# A nanobody against ribosome-binding factor A

Our target is ribosome-binding factor A from a Chloroflexota bacterium.

Target sequence: MTRRTDRIAGLLQREIGRLTTGRLKDPRLSRFVTIAHVKVSADLGHATVAVTVAGTQDDAREALAGLRSASGYIKRELHQRLNLKRTPELHFVRDTAIEEGDRVLSLLDDIKEQG

Starting nanobody, numbered sequentially along the chain: QVQLQESGGGLVQAGGSLRLSCAVSGSISSFSTMDWYRQAPGKQRELVASLLRYGSTYYADSVKGRFTITRDNAKNTVYLQMNSLKPEDTAVYYCHARKRPGGSFFDPEDYWGQGTQVTVSS

The two are predicted to dock like this:
């Protein structure tokens, strides 16, 4: 499980990076956004994608909002390219907010273990 | 219908300066990015500078410190101030703009000007 989630996280990081540089062709994504790390929940249902965004705070917020609005499209692209049985729901956060993403994943894991 | 029109190109001696203008027929604030590209003969078009909606800038290494991208929202115009020009800067310069329709990065509308020639003599 942990080794599998680490492998999937690595795959997701690489493929999301390819999508942001190649398929999206948006200067905010290709020049200003870097995929820093990915964490995947134990059930493989959720992934936190930490990004660093260069530029002003308002431009960073706009870029992050755009990634969040595109998460369904990105999920579908990942599903097709990686042939995963289950492609995680993507949660984009700024790198400085990675602690918040960890809290969300921990809460989701706790709920499932209680059920 | 959005149209972009470049102006301000011309012939200049090495070490000189030029300011390019890009007039936008629509509201410039509706674009997520405004960019300048250039294409020298026999080369591919390359990104020179970008300006994001809230002021973030990018410059190619070859022009960093010499070129400055700015905008005037009231005039719906983007500028490229080019200082310390070199013969290697000789190219057709293109204005480029991108909207983010519906908040999506995947279907941006791209708009290009027709280009303005900059020639830097040695």

Every structure and binding effect here is a computed estimate that would need experimental confirmation.

## 1. Binder position 54

On mutating tyrosine 54 to glutamine, predicted binding suffers badly. This CDR2 tyrosine rests against the target's Asp58 and Asp59, while its backbone hydrogen-bonds to target Thr56 and Asp59. Glutamine yields no reliable pose, so perhaps the broad ring steadies the loop.

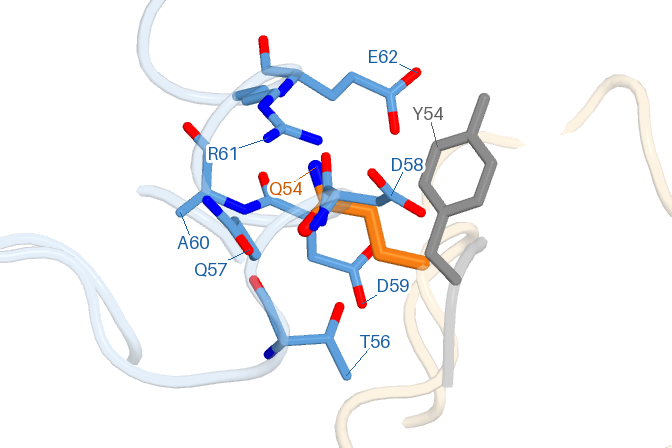
Tyrosine 54 (gray) to glutamine (orange), overlaid on the parent pose near target Thr56, Asp58 and Asp59 (blue). These views use one predicted model apiece and draw its polar contacts as dashes; the text counts only contacts that most of the models share.

## 2. Binder position 57

Introduced into the parent sequence, threonine 57 to asparagine produces a large predicted loss in binding. This CDR2 threonine only grazes target Phe32, and the mutant cannot be placed confidently. The contacts don't explain so large an effect.

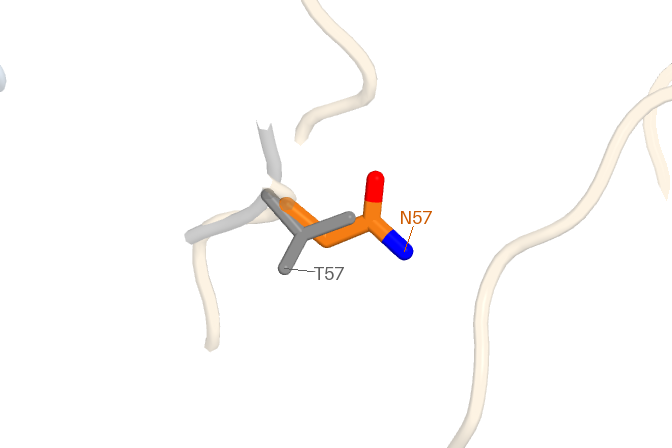
Threonine 57 to asparagine, overlaid on the parent pose, with no target residue close enough to draw.

## 3. Binder position 52

Leucine 52 to isoleucine probably impairs recognition of the target severely. This CDR2 leucine nestles against target Arg28, Phe32 and Asp59. Its isomer gives no trustworthy pose, possibly because branching next to the backbone spoils the fit.

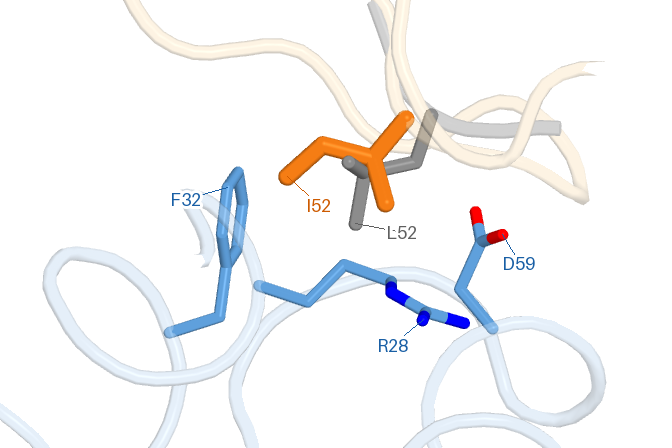
Leucine 52 to isoleucine, overlaid on the parent pose beside target Arg28, Phe32 and Asp59.

## 4. Binder position 54

With tyrosine 54 to arginine, predicted binding falls steeply. You might expect a positive charge to suit target Asp58 and Asp59, but no dependable pose emerges. Charge apparently cannot replace the ring that lies against them.

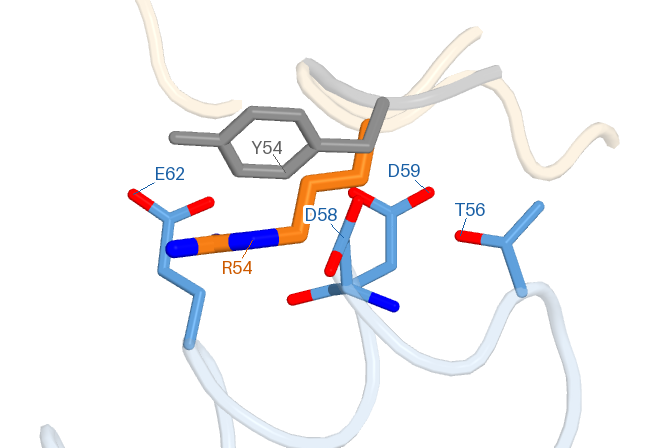
Tyrosine 54 to arginine, overlaid on the parent pose near target Asp58, Asp59 and Glu62.

## 5. Binder position 52

Leucine 52 to glycine produces a loss in computed binding, though a milder one than isoleucine. The side chain that meets target Arg28 and Phe32 is gone, and the pose is uncertain. An empty space may cost less than a misshapen filler.

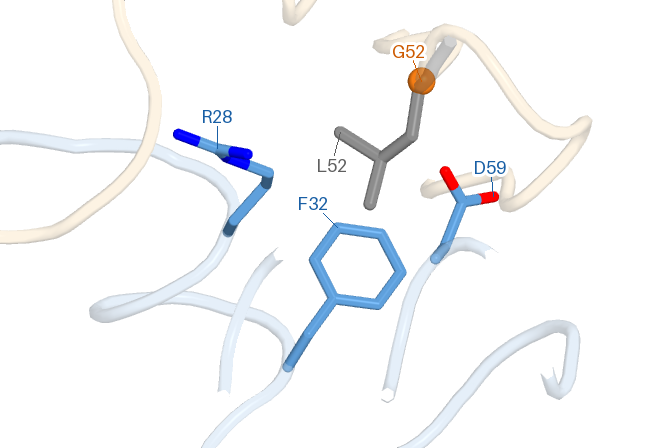
Leucine 52 to glycine, overlaid on the parent pose beside target Arg28, Phe32 and Asp59.

## 6. Binder position 100

Arginine 100 to histidine probably enhances recognition of the target. This CDR3 arginine sits close to target Arg28, positive against positive. Histidine, mostly neutral, hydrogen-bonds to target Asp26 and Arg28 instead. Trading repulsion for polar contacts seems to outweigh losing the backbone hydrogen bond from binder Gly103 to target Ser69. We adopt this as the parent sequence.

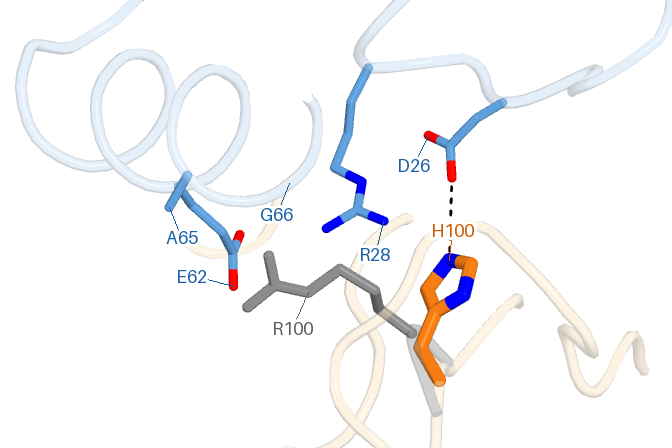
Arginine 100 to histidine, near target Asp26 and Arg28.

## 7. Binder position 32

As for serine 32 to tyrosine, predicted binding suffers greatly. The small CDR1 serine touches target Arg28, and with tyrosine we have no reliable pose. I suspect the ring has too little room.

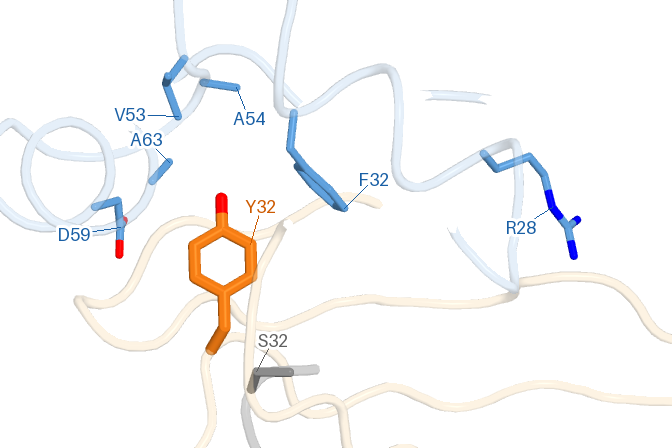
Serine 32 to tyrosine, near target Arg28, Phe32 and Asp59.

## 8. Binder position 52

In the parent sequence, leucine 52 to valine produces a large predicted loss. Leucine's fit against target Arg28, Phe32 and Asp59 gives way to an uncertain pose. Valine branches early, just as isoleucine does, which strengthens our inference about shape.

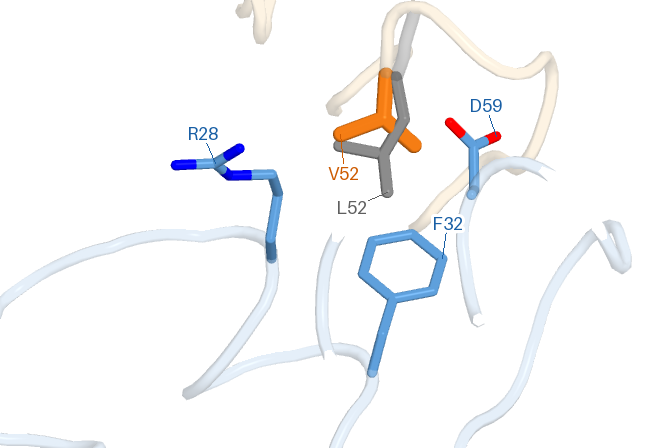
Leucine 52 to valine, overlaid on the parent pose beside target Arg28, Phe32 and Asp59.

## 9. Binder position 58

Tyrosine 58 to alanine probably weakens recognition drastically. This CDR2 ring lies against target Arg31 and Phe32, both natural partners for an aromatic face. Alanine gives no credible pose, presumably because a methyl group cannot cover them.

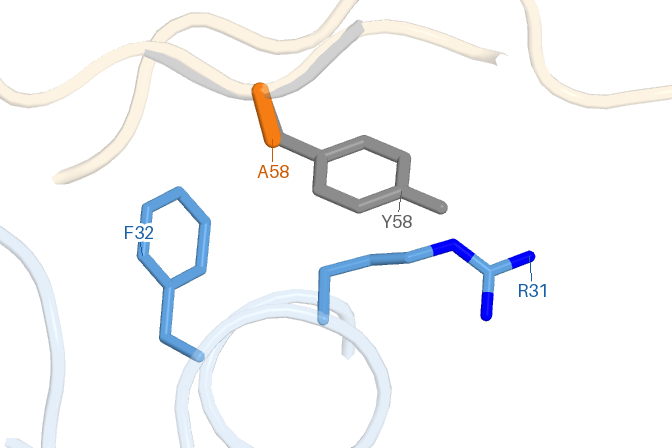
Tyrosine 58 to alanine, overlaid on the parent pose beside target Arg31 and Phe32.

## 10. Binder position 106

With phenylalanine 106 to valine, predicted binding is essentially unaffected. This CDR3 ring contacts target Ala70 and Tyr73, whereas valine reaches only Tyr73. Binder Ser56 also loses a hydrogen bond to target Thr56. A smaller nonpolar group seems adequate, but with no gain we keep phenylalanine.

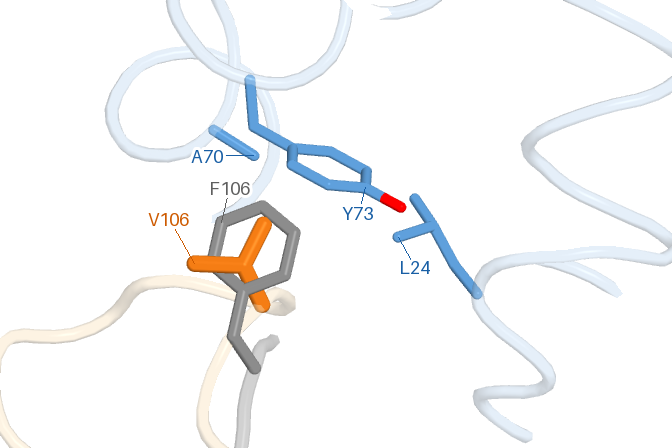
Phenylalanine 106 to valine, near target Leu24, Ala70 and Tyr73.

## 11. Binder position 54

Tyrosine 54 to phenylalanine produces no net change in computed binding. The backbone hydrogen bonds survive, as does the packing against target Asp58 and Asp59. Set beside glutamine and arginine, this suggests that the ring matters and the hydroxyl is dispensable. The parent sequence retains tyrosine.

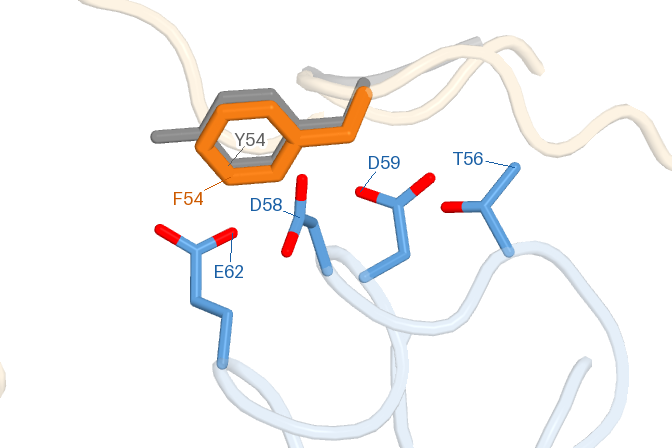
Tyrosine 54 to phenylalanine, near target Thr56, Asp58 and Asp59.

## 12. Binder position 56

Serine 56 to glutamine probably damages recognition severely. This CDR2 serine tucks against target Phe32 and hydrogen-bonds to target Thr56 and Asp59. Glutamine is polar too, yet gives no dependable pose, likely because it is too long for this close network.

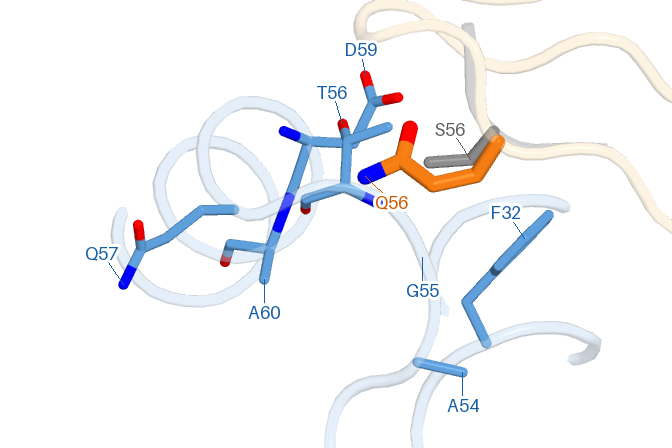
Serine 56 to glutamine, overlaid on the parent pose near target Phe32, Thr56 and Asp59.

## 13. Binder position 105

When we mutate phenylalanine 105 to glutamate, predicted binding drops sharply. This CDR3 ring occupies a largely nonpolar patch that includes target Leu24, Leu29, Gly66, Leu67 and Ala70, with Asp26 and Arg28 alongside. The mutant's pose is unreliable, plausibly because burying a carboxylate here is costly.

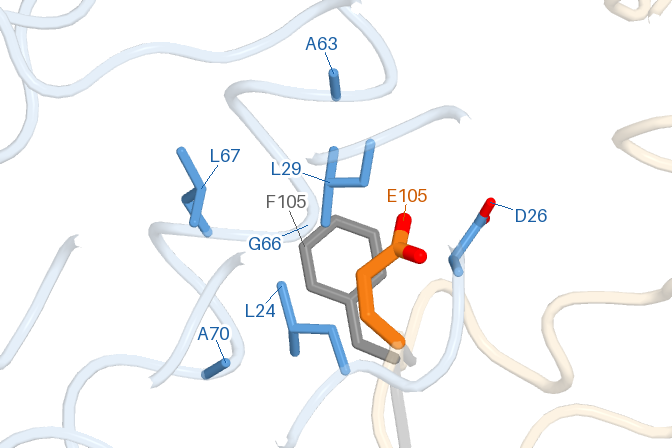
Phenylalanine 105 to glutamate, near target Leu24, Asp26, Leu29 and Leu67.

## 14. Binder position 98

Arginine 98 to aspartate produces a predicted loss in binding. This CDR3 arginine hydrogen-bonds to the backbone of target Lys25 and leans on Pro27. Aspartate, short and unable to donate that bond, just brushes the proline, which likely accounts for the decline.

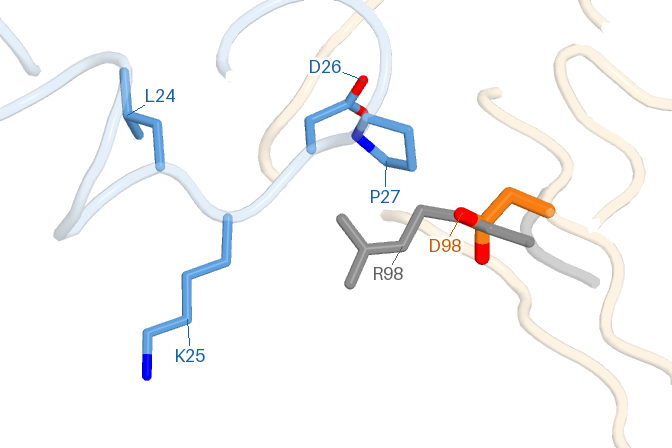
Arginine 98 to aspartate, near target Lys25 and Pro27.

## 15. Binder position 105

Phenylalanine 105 to leucine probably improves recognition. Leucine keeps contact with target Leu24, Asp26, Gly66 and Ala70 but gives up Arg28, Leu29 and Leu67, and binder Ser56 loses a hydrogen bond to target Thr56. The contacts alone don't explain the gain, though a smaller nonpolar group may sit more comfortably. Leucine joins His100 in the parent sequence.

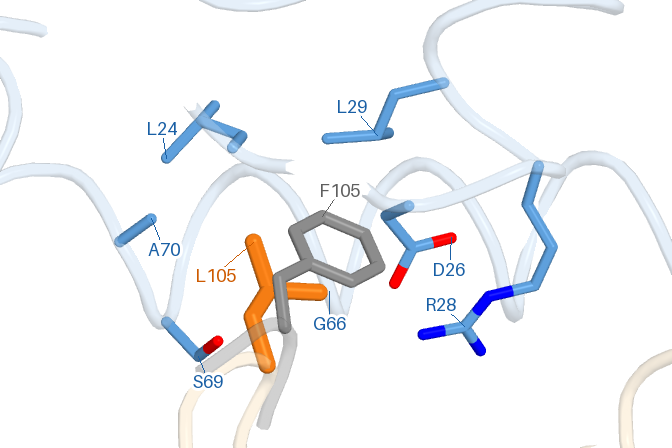
Phenylalanine 105 to leucine, near target Leu24, Asp26, Gly66 and Ala70.

## 16. Binder position 56

For serine 56 to leucine, predicted binding suffers heavily. Leucine cannot reproduce the hydroxyl's hydrogen bonds around target Thr56 and Asp59, and no convincing pose appears. With glutamine also disfavored, the site seems to need something small as well as polar.

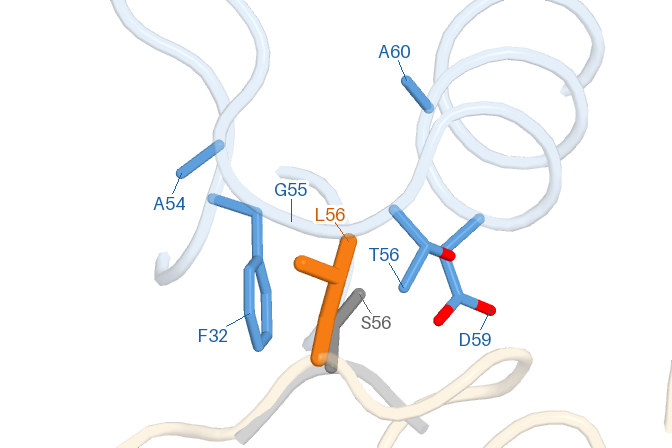
Serine 56 to leucine, overlaid on the parent pose near target Phe32, Thr56 and Asp59.

## 17. Binder position 58

Tyrosine 58 to glycine produces a large loss in computed binding. As with alanine, the ring covering target Arg31 and Phe32 is removed and the pose becomes uncertain. Both trials suggest a need for substantial packing here.

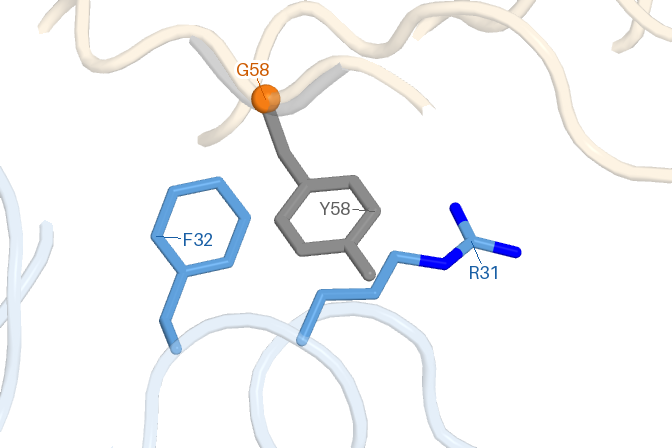
Tyrosine 58 to glycine, overlaid on the parent pose beside target Arg31 and Phe32.

## 18. Binder position 106

Phenylalanine 106 to tyrosine probably impairs recognition greatly. In the current parent sequence, phenylalanine meets target Leu24, Ala70 and Tyr73. Tyrosine merely skims the last two, and binder Ser32 loses touch with target Arg28. Since valine is tolerated, the added length or polarity of the hydroxyl is the likely trouble.

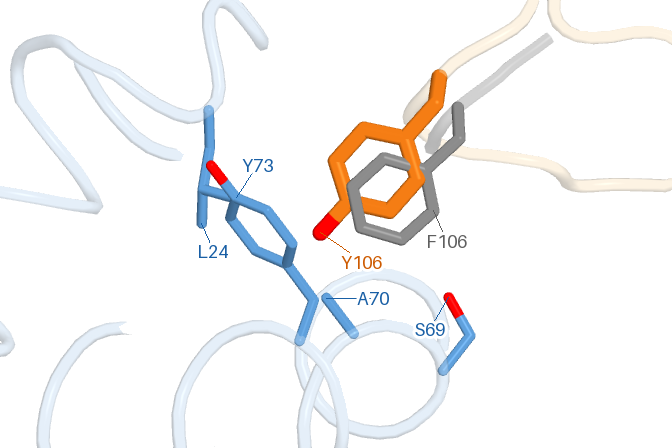
Phenylalanine 106 to tyrosine, near target Leu24, Ala70 and Tyr73.

## 19. Binder position 50

With serine 50 to threonine, predicted binding improves. This CDR2 serine hydrogen-bonds to target Arg31. Threonine preserves that bond and adds packing against target Phe32, presumably through its extra methyl group. Binder Leu105 loses contact with target Asp26, but the balance is favorable, so we keep the mutation.

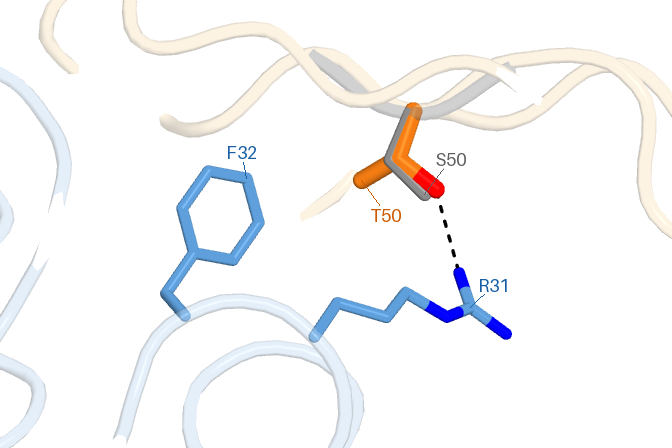
Serine 50 to threonine, beside target Arg31 and Phe32.

## What this target wants

Our best design combines serine 50 to threonine, arginine 100 to histidine and phenylalanine 105 to leucine. It is predicted to bind far better than the start, with a confidently modelled interface.

Final sequence: QVQLQESGGGLVQAGGSLRLSCAVSGSISSFSTMDWYRQAPGKQRELVATLLRYGSTYYADSVKGRFTITRDNAKNTVYLQMNSLKPEDTAVYYCHARKHPGGSLFDPEDYWGQGTQVTVSS

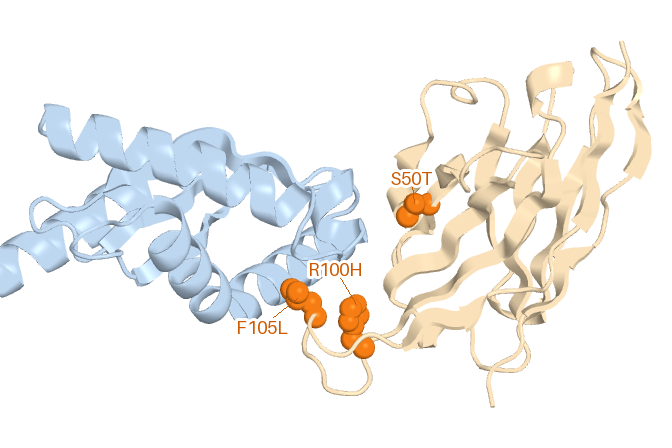
The final complex, with the target pale blue, the binder pale orange and the mutated side chains as orange spheres.

The predictions favor a closely fitted CDR2. Against target Arg31 and Phe32, they prefer the binder's Thr50, with its hydroxyl and methyl, and the large ring of Tyr58. Around target Asp59, they call for leucine at binder position 52, an aromatic ring at 54 and a small serine at 56. The binder's Arg53 also forms a salt bridge with target Glu62, and its Asp35 another with target Arg31, though neither is tested by mutation.

In CDR3, the predictions favor a long hydrogen-bond donor at 98 for the backbone of target Lys25, and histidine at 100 beside target Arg28. The target's Leu24, Ala70 and Tyr73 patch suits nonpolar groups: leucine at 105, and phenylalanine or valine at 106.

They argue against bulk at binder positions 32 and 56, early branching or glycine at 52, and losing the rings at 54 and 58. They also disfavor asparagine at 57, acids at 98 and 105, tyrosine at 106, and a positive charge facing target Arg28.